A binder for this site on a DUF4375 domain-containing protein from Mycobacteriaceae faces a mixed chemical problem. It must cover helices bearing small polar and hydrophobic side chains, along with loops where tryptophans sit beside acidic residues. Burying the greasy groups sheds water favorably, but any polar group buried with them needs a new partner.

Target sequence: MVTVVLSEQGKVITGWPDNSYGTAGERMDSRFSFLGTAHVELLNEILARRSPPLLERVRQADVISPSDAEEITTVISDEVIDNLDDDWEPTDYGQAVSAVLAQFNAARVNEWP

Starting binder: SKKLEKLFNFFGKRFIKAVKKRLKKNKNVNLDKAVERFVRELDQYEPQVEKDENFEKYIKRFESKIKEVKEAANA

In silico complex, binder last:
Amino acid sequence: MVTVVLSEQGKVITGWPDNSYGTAGERMDSRFSFLGTAHVELLNEILARRSPPLLERVRQADVISPSDAEEITTVISDEVIDNLDDDWEPTDYGQAVSAVLAQFNAARVNEWP
Amino acid sequence: SKKLEKLFNFFGKRFIKAVKKRLKKNKNVNLDKAVERFVRELDQYEPQVEKDENFEKYIKRFESKIKEVKEAANA
């Protein structure tokens, strides 16, 4: 069995595993392990600031819905855009956020063409 | 396609908002670099998108829109 997260409808939705078996923090680390620990922490900080209800849904859900995954993508992209310098280049922080966005979306590509 | 249109609407709206915000604070906004960044973010987000004449058409639409926004802000 490939590492797959199933929707409420039983469809394959995302490419990130749901190995959650503990606290909300452990669920974030396990579910988004493809990002690495530093990038998971960054994702958590961005969601906590921009959309606390989304963060709570992500932390508690057994399966991340397609709409929530798209909303996460929206939130990360807004953070990237807000951290572009005067030449439209990412700051050092923006580069890290842009890496999170790319990794998150790459995990979605297998599920969405 | 519909996927390409959705992608361009998603990033286009956010970049146009960013251009408007910068014009309110800094009147000398480099639009050519904005277009370059827009393309890079699209390519990073959806690397499998075909870079054909439709892709170029949407890029030109975005470029025209931000030029229009800049002209309106400077009027």
């Amino acid at each position: 069995m490939v590492t797959v997260v199933l929707s409420e409808q039983g469809k394959v939705i995302t490419g990130w595993p749901d190995n959650s078996y503990g606290t909300a923090g452990e669920r974030m680390d396990s579910r988004f392990s493809f990002l690495g620990t530093a990038h998971v922490e960054l994702l958590n900080e961005i969601l906590a600031r921009r959309s606390p209800p989304l963060l709570e849904r992500v932390r508690q859900a057994d399966v991340i819905s397609p709409s929530d995954a798209e909303e996460i993508t929206t939130v990360i992209s807004d953070e990237v855009i807000d951290n572009l310098d005067d030449d439209w280049e990412p700051t050092d922080y923006g580069q890290a956020v842009s890496a999170v966005l790319a990794q998150f979306n790459a995990a979605r590509v297998n599920e969405w063409p | 396609s519909k996927k390409l249109e959705k992608l361009f609407n998603f990033f286009g709206k956010r970049f146009i908002k960013a251009v408007k915000k910068r014009l309110k604070k800094n009147k000398n906004v480099n639009l050519d670099k904005a277009v370059e960044r827009f393309v890079r973010e699209l390519d990073q987000y959806e690397p499998q998108v075909e870079k054909d004449e439709n892709f170029e058409k949407y890029i030109k639409r975005f470029e025209s829109k931000i030029k229009e926004v800049k002209e309106a802000a400077n009027a």

All structures and binding effects here come from computation, not experiment. Every mutation is in the binder, and each design is built on and compared with the baseline, the best design so far.

## Design 1: positions 2 and 45

What do K2R and Y45Q do? Binder K2 has no steady target contact, while Y45 rests on target T73, L101 and N105 and hydrogen-bonds to N105 and R108.

Predicted binding is about the same, so the baseline stays. Q45 lies against target L101 and A102 and hydrogen-bonds to N105, suggesting that glutamine can stand in for the ring.

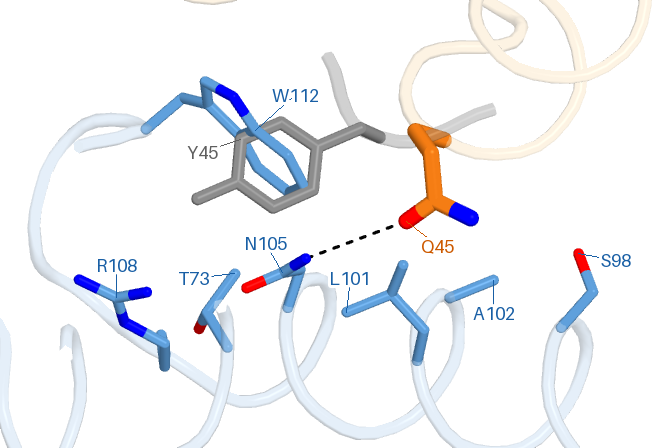
Y45Q near target L101, A102 and N105, with the old side chain gray, the new one orange and target residues blue. Here and below, any dashes link polar atoms that lie close in one sampled model; the text counts only contacts that most of the models share.

## Design 2: positions 6, 41 and 45

What if Y45Q comes with K6S and E41V? Binder K6 makes no steady contact, and E41 only grazes target V80, S98 and L101.

This is a poorer predicted binder. Q45 now hydrogen-bonds to target S77, and binder Q44 loses a hydrogen bond to target S98. Since Y45Q was tolerated before, suspicion falls on its companions, although neither touches the target steadily.

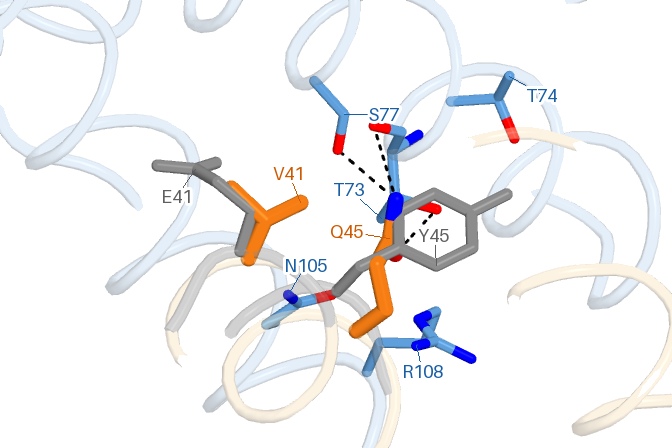
Y45Q and E41V near target T73, S77 and N105, with the old binder laid onto the new pose.

## Design 3: positions 15, 26 and 37

How do F15Y, N26D and R37D fare? Binder F15 nestles against target I81, L84 and W88, while N26 has no steady partner. R37 lies along target L84, W88 and P90, hydrogen-bonds to the W88 backbone and forms a salt bridge with E89.

They give a far poorer predicted binder. Y15 loses target L84, and D37 keeps neither polar link. An aspartate facing this acidic loop is a likely cause, though it is not tested alone.

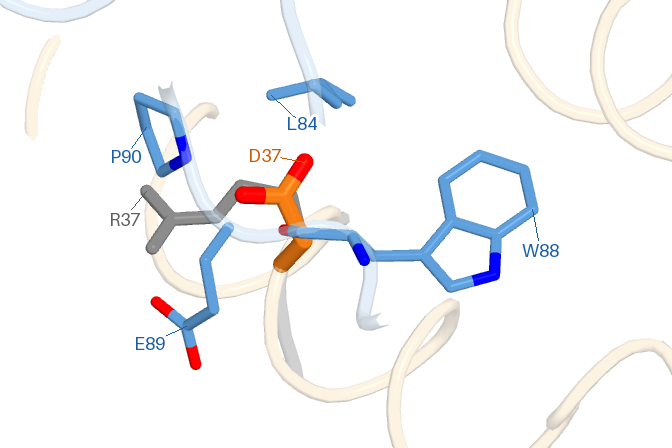
R37D beside target L84, W88, E89 and P90.

## Design 4: positions 33 and 37

What follows from K33D and R37V? Binder K33 forms a salt bridge with target D87, and R37 forms one with target E89.

The result is a far poorer predicted binder, with no reliable placement on the target. Removing both positive charges and adding an acid probably spoils the match to the loop.

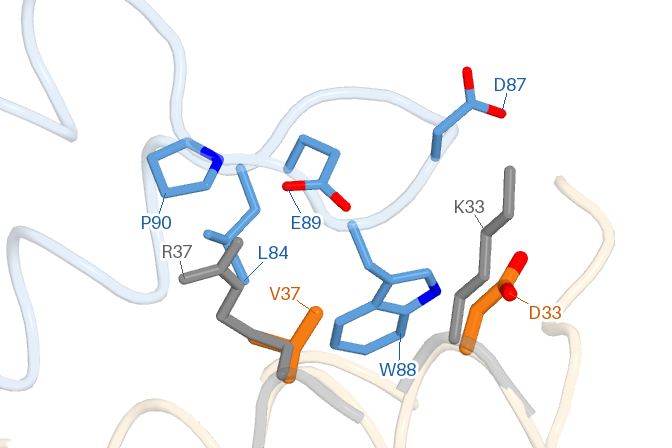
R37V and K33D with target D87, W88 and E89.

## Design 5: positions 14, 34 and 44

What about R14E, A34L and Q44D? Binder R14 pairs with target D78 and leans on I81. Binder A34 touches target W88, and Q44 hydrogen-bonds to target S98 and touches A102.

Together they make a poorer predicted binder. E14 sits near target D78 and probably repels it, and D44 scarcely reaches the target. L34 still meets target W88, but binder V29 and N30 lose it.

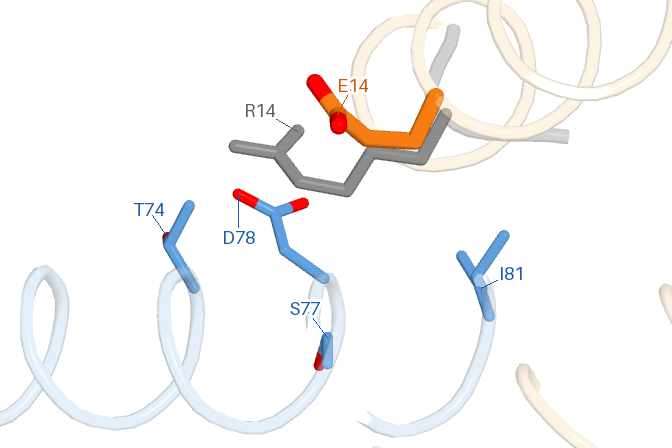
R14E near target D78 and I81.

## Design 6: positions 11, 15 and 44

Where do F11E, F15V and Q44H lead? Binder F11 brushes target S77, F15 covers the hydrophobic patch around target W88, and Q44 bonds to target S98.

A far poorer predicted binder emerges, in a shifted pose. V15 hardly reaches target W88, E11 just grazes target N105, and H44 touches target A102 without bonding to S98. Valine may be too small to cover the patch.

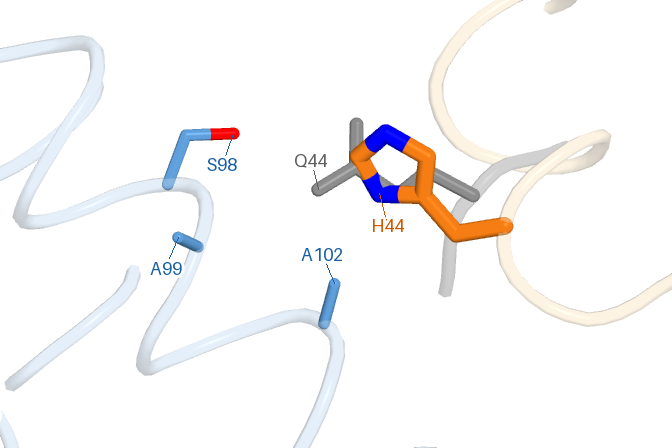
Q44H near target S98, A99 and A102.

## Design 7: positions 15 and 41

How does F15L with E41N compare? Binder F15 contacts target I81, L84 and W88, whereas E41 makes only glancing contacts.

This pair yields a poorer predicted binder. L15 keeps target I81 and W88 but loses L84, and N41 has no steady partner. Tyrosine and valine at 15 also lose target L84, so phenylalanine may fit best in shape.

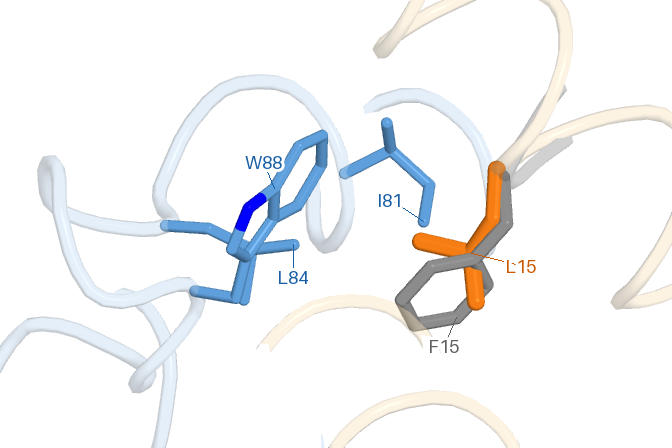
F15L beside target I81, L84 and W88, with the old binder laid onto the new pose.

## Design 8: positions 10 and 26

What happens with F10A and N26F? Binder F10 lies across target T73, T74 and S77, while N26 makes no steady contact.

The design is a far poorer predicted binder and finds no dependable pose. Alanine probably leaves that helical surface uncovered, although the new phenylalanine in the binder's loop may contribute.

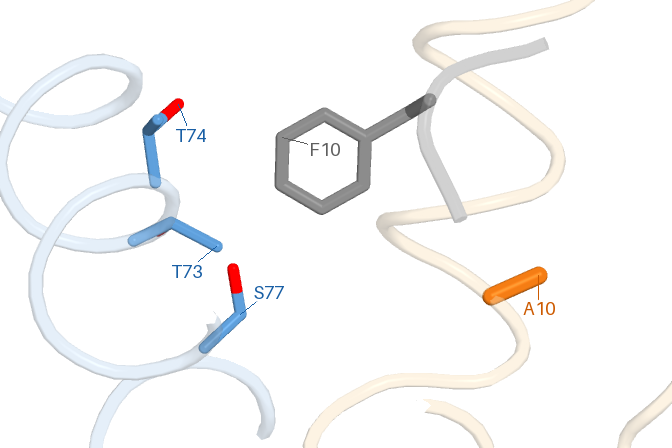
F10A near target T73, T74 and S77, with the variant laid onto the earlier pose.

## Design 9: positions 10, 44 and 45

What comes of F10H, Q44Y and Y45Q? Binder F10 covers target T73, T74 and S77, Q44 bonds to target S98, and Y45 reaches target L101, N105 and R108.

This is a better predicted binder, and all three mutations enter the baseline. H10 keeps the ring's contacts and adds a hydrogen bond to target S77. Y44 covers target S98, A99 and A102, while Q45 bonds to the backbone of S98 and A102. Binder E41 also gains a hydrogen bond to target S98. Rings lying over small residues, with polar partners alongside, plausibly suit these helices, but no single mutation can claim the gain.

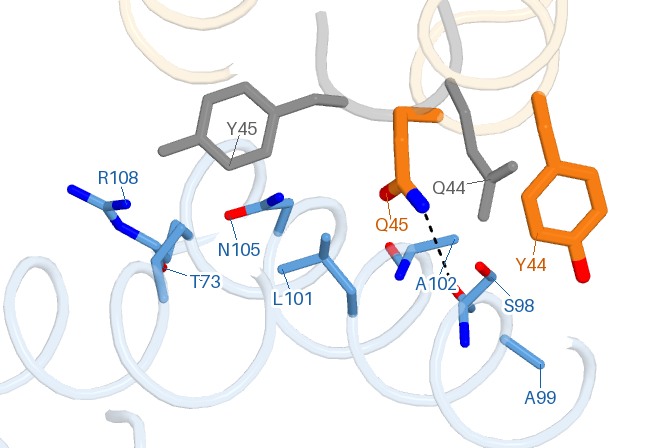
Y45Q and Q44Y with target S98, A99, L101 and A102.

## Design 10: positions 34 and 36

How do A34V and E36R affect things? Binder A34 touches target W88, and E36 has no steady partner.

They produce a better predicted binder, and both are carried forward. V34 stays against target W88, and R36 forms a salt bridge with target E89, although binder V29 and N30 let go of W88. Better charge matching may explain the gain, as may valine's extra bulk.

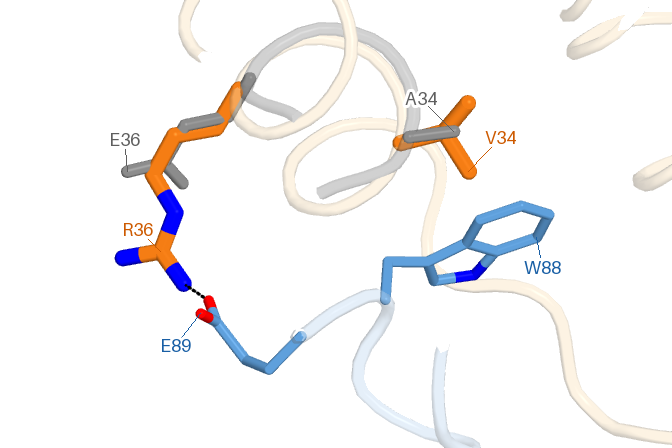
A34V and E36R beside target W88 and E89.

## Design 11: positions 6, 41 and 43

What do K6R, E41V and D43T bring? In this baseline, binder K6 rests on target W112, E41 hydrogen-bonds to target S98, and D43 makes no steady contact.

The outcome is a poorer predicted binder. The pose shifts: R6 leaves target W112, V41 meets target I81, and binder H10 trades target S77 for D78. Valine cannot keep the bond to target S98, which may help set the alignment.

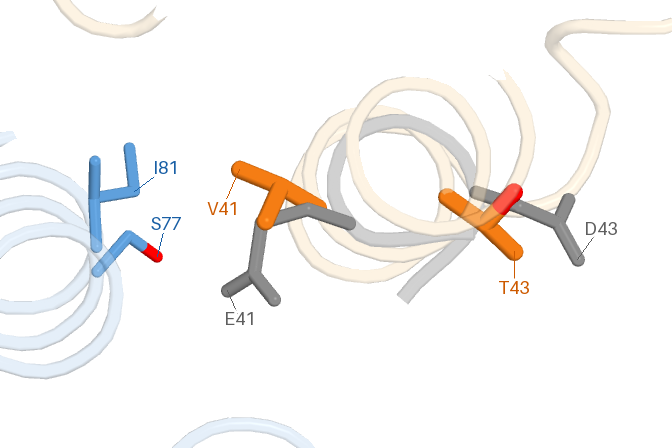
E41V and D43T with target S77 and I81, the old binder laid onto the new pose.

## Design 12: positions 43 and 46

What is the effect of D43N and E46D? Binder D43 has no steady partner, while E46 lies against target W112 and hydrogen-bonds to it.

This makes a far poorer predicted binder. D46 only skims target N105, the pose moves, and binder H10 and F11 lose target S77 and L101, respectively. Aspartate keeps the charge but is probably too short to reach target W112.

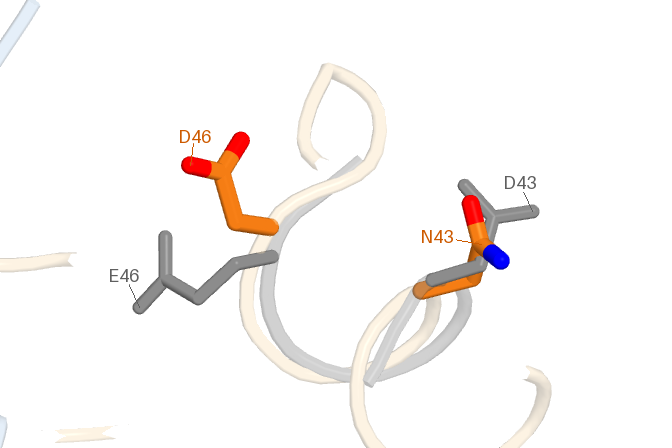
E46D and D43N, with the old binder laid onto the new pose and no target residue close enough to draw.

## Design 13: positions 41, 54 and 59

How does E41V fare alongside N54E and I59L? Binder E41 bonds to target S98, while N54 and I59, in the third helix, make no steady target contact.

Here the design is a poorer predicted binder. V41 settles on target I81 in a shifted pose, while E54 and L59 find no partner. Every design carrying E41V has lost ground, hinting that glutamate matters here.

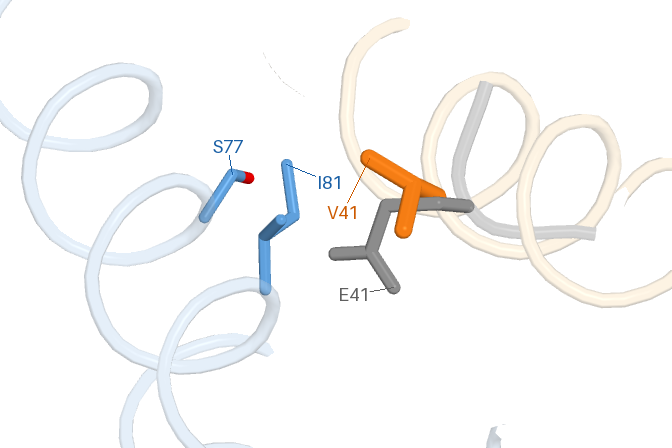
E41V near target S77 and I81, with the old binder laid onto the new pose.

## Design 14: positions 14 and 34

What changes with R14K and V34L? Binder R14 lies on target S77 and I81 and pairs with D78, while V34 touches target W88.

These give a far poorer predicted binder. The pose shifts, and K14 pairs with target D82 instead, close to the like charge of target R50. L34 still contacts target W88. Lysine may not reproduce arginine's geometry, or leucine may be too bulky, as it may have been in design 5.

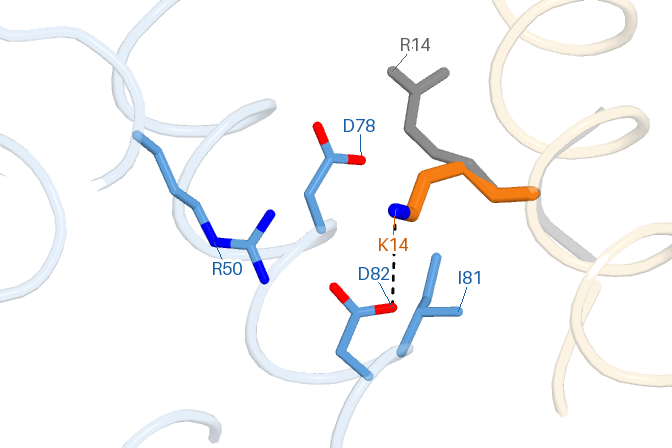
R14K among target R50, D78, I81 and D82, with the old binder laid onto the new pose.

## Design 15: positions 3, 20 and 71

What of K3R, K20R and E71A? None of the original binder residues touches the target steadily.

The combination is a poorer predicted binder. R3 reaches target V109 and binder R22 gains a bond to the target D86 backbone, while binder Q45 loses its bond to the target S98 backbone. These contacts do not clearly explain the decline.

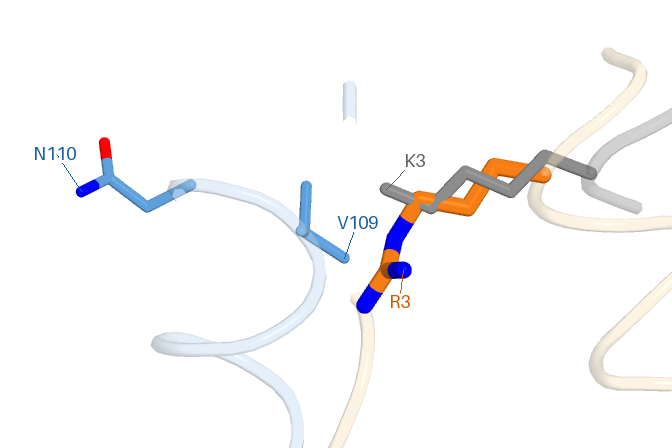
K3R near target V109 and N110.

## Design 16: positions 37 and 46

What results from R37E and E46N? Binder R37 bonds to target E89 and the W88 backbone, and E46 holds target W112.

This design is a far poorer predicted binder. E37 still touches target L84 and W88 but loses both polar links, and N46 has no steady contact. Charge reversal and shortened reach may both contribute.

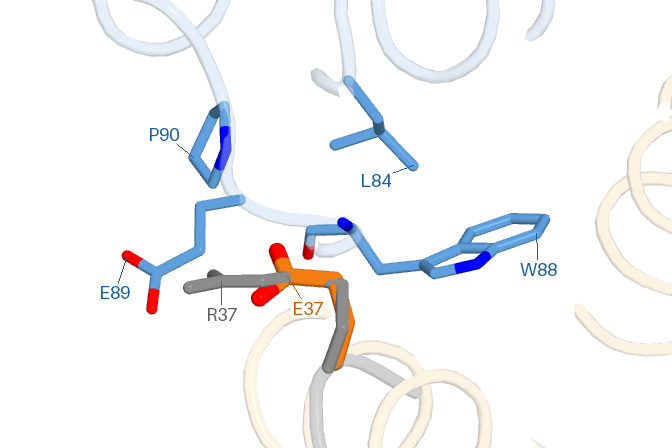
R37E beside target L84, W88, E89 and P90.

## What this target wants

Design 10 is the best overall, carrying F10H, A34V, E36R, Q44Y and Y45Q. It is a far better predicted binder than the start, with a confidently modelled interface.

Final binder: SKKLEKLFNHFGKRFIKAVKKRLKKNKNVNLDKVVRRFVRELDYQEPQVEKDENFEKYIKRFESKIKEVKEAANA

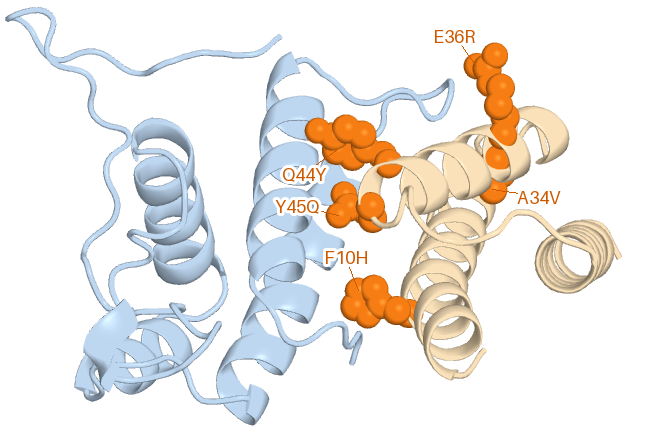
The final complex, with the target pale blue, the binder pale orange and side chains that differ from the start as orange spheres.

Because mutations came in groups, preferences at single positions are inferences. The predictions favor enclosing target W88 with binder F15, A18, V19, R22, V34 and R37, with phenylalanine at 15 and a compact side chain at 34. They favor positive charges facing the target's acids: binder R14 for D78, K27 for D86, K33 for D87, and R36 and R37 for E89.

Along the target's helices, they favor a ring at binder position 10, ideally one able to hydrogen-bond to target S77. Binder E41, Y44 and Q45 supply polar partners and cover for the surface from target S98 to A102. Target W112 is held by binder K6, L7, H10, F11, Q45 and the long, hydrogen-bonding E46.

The predictions argue against acids at binder positions 14, 33 and 37, small side chains at 10 and 15, leucine at 34, valine at 41 and shorter side chains at 46. Even swaps that keep the charge, such as R14K and E46D, call for caution, since reach and shape appear to matter too.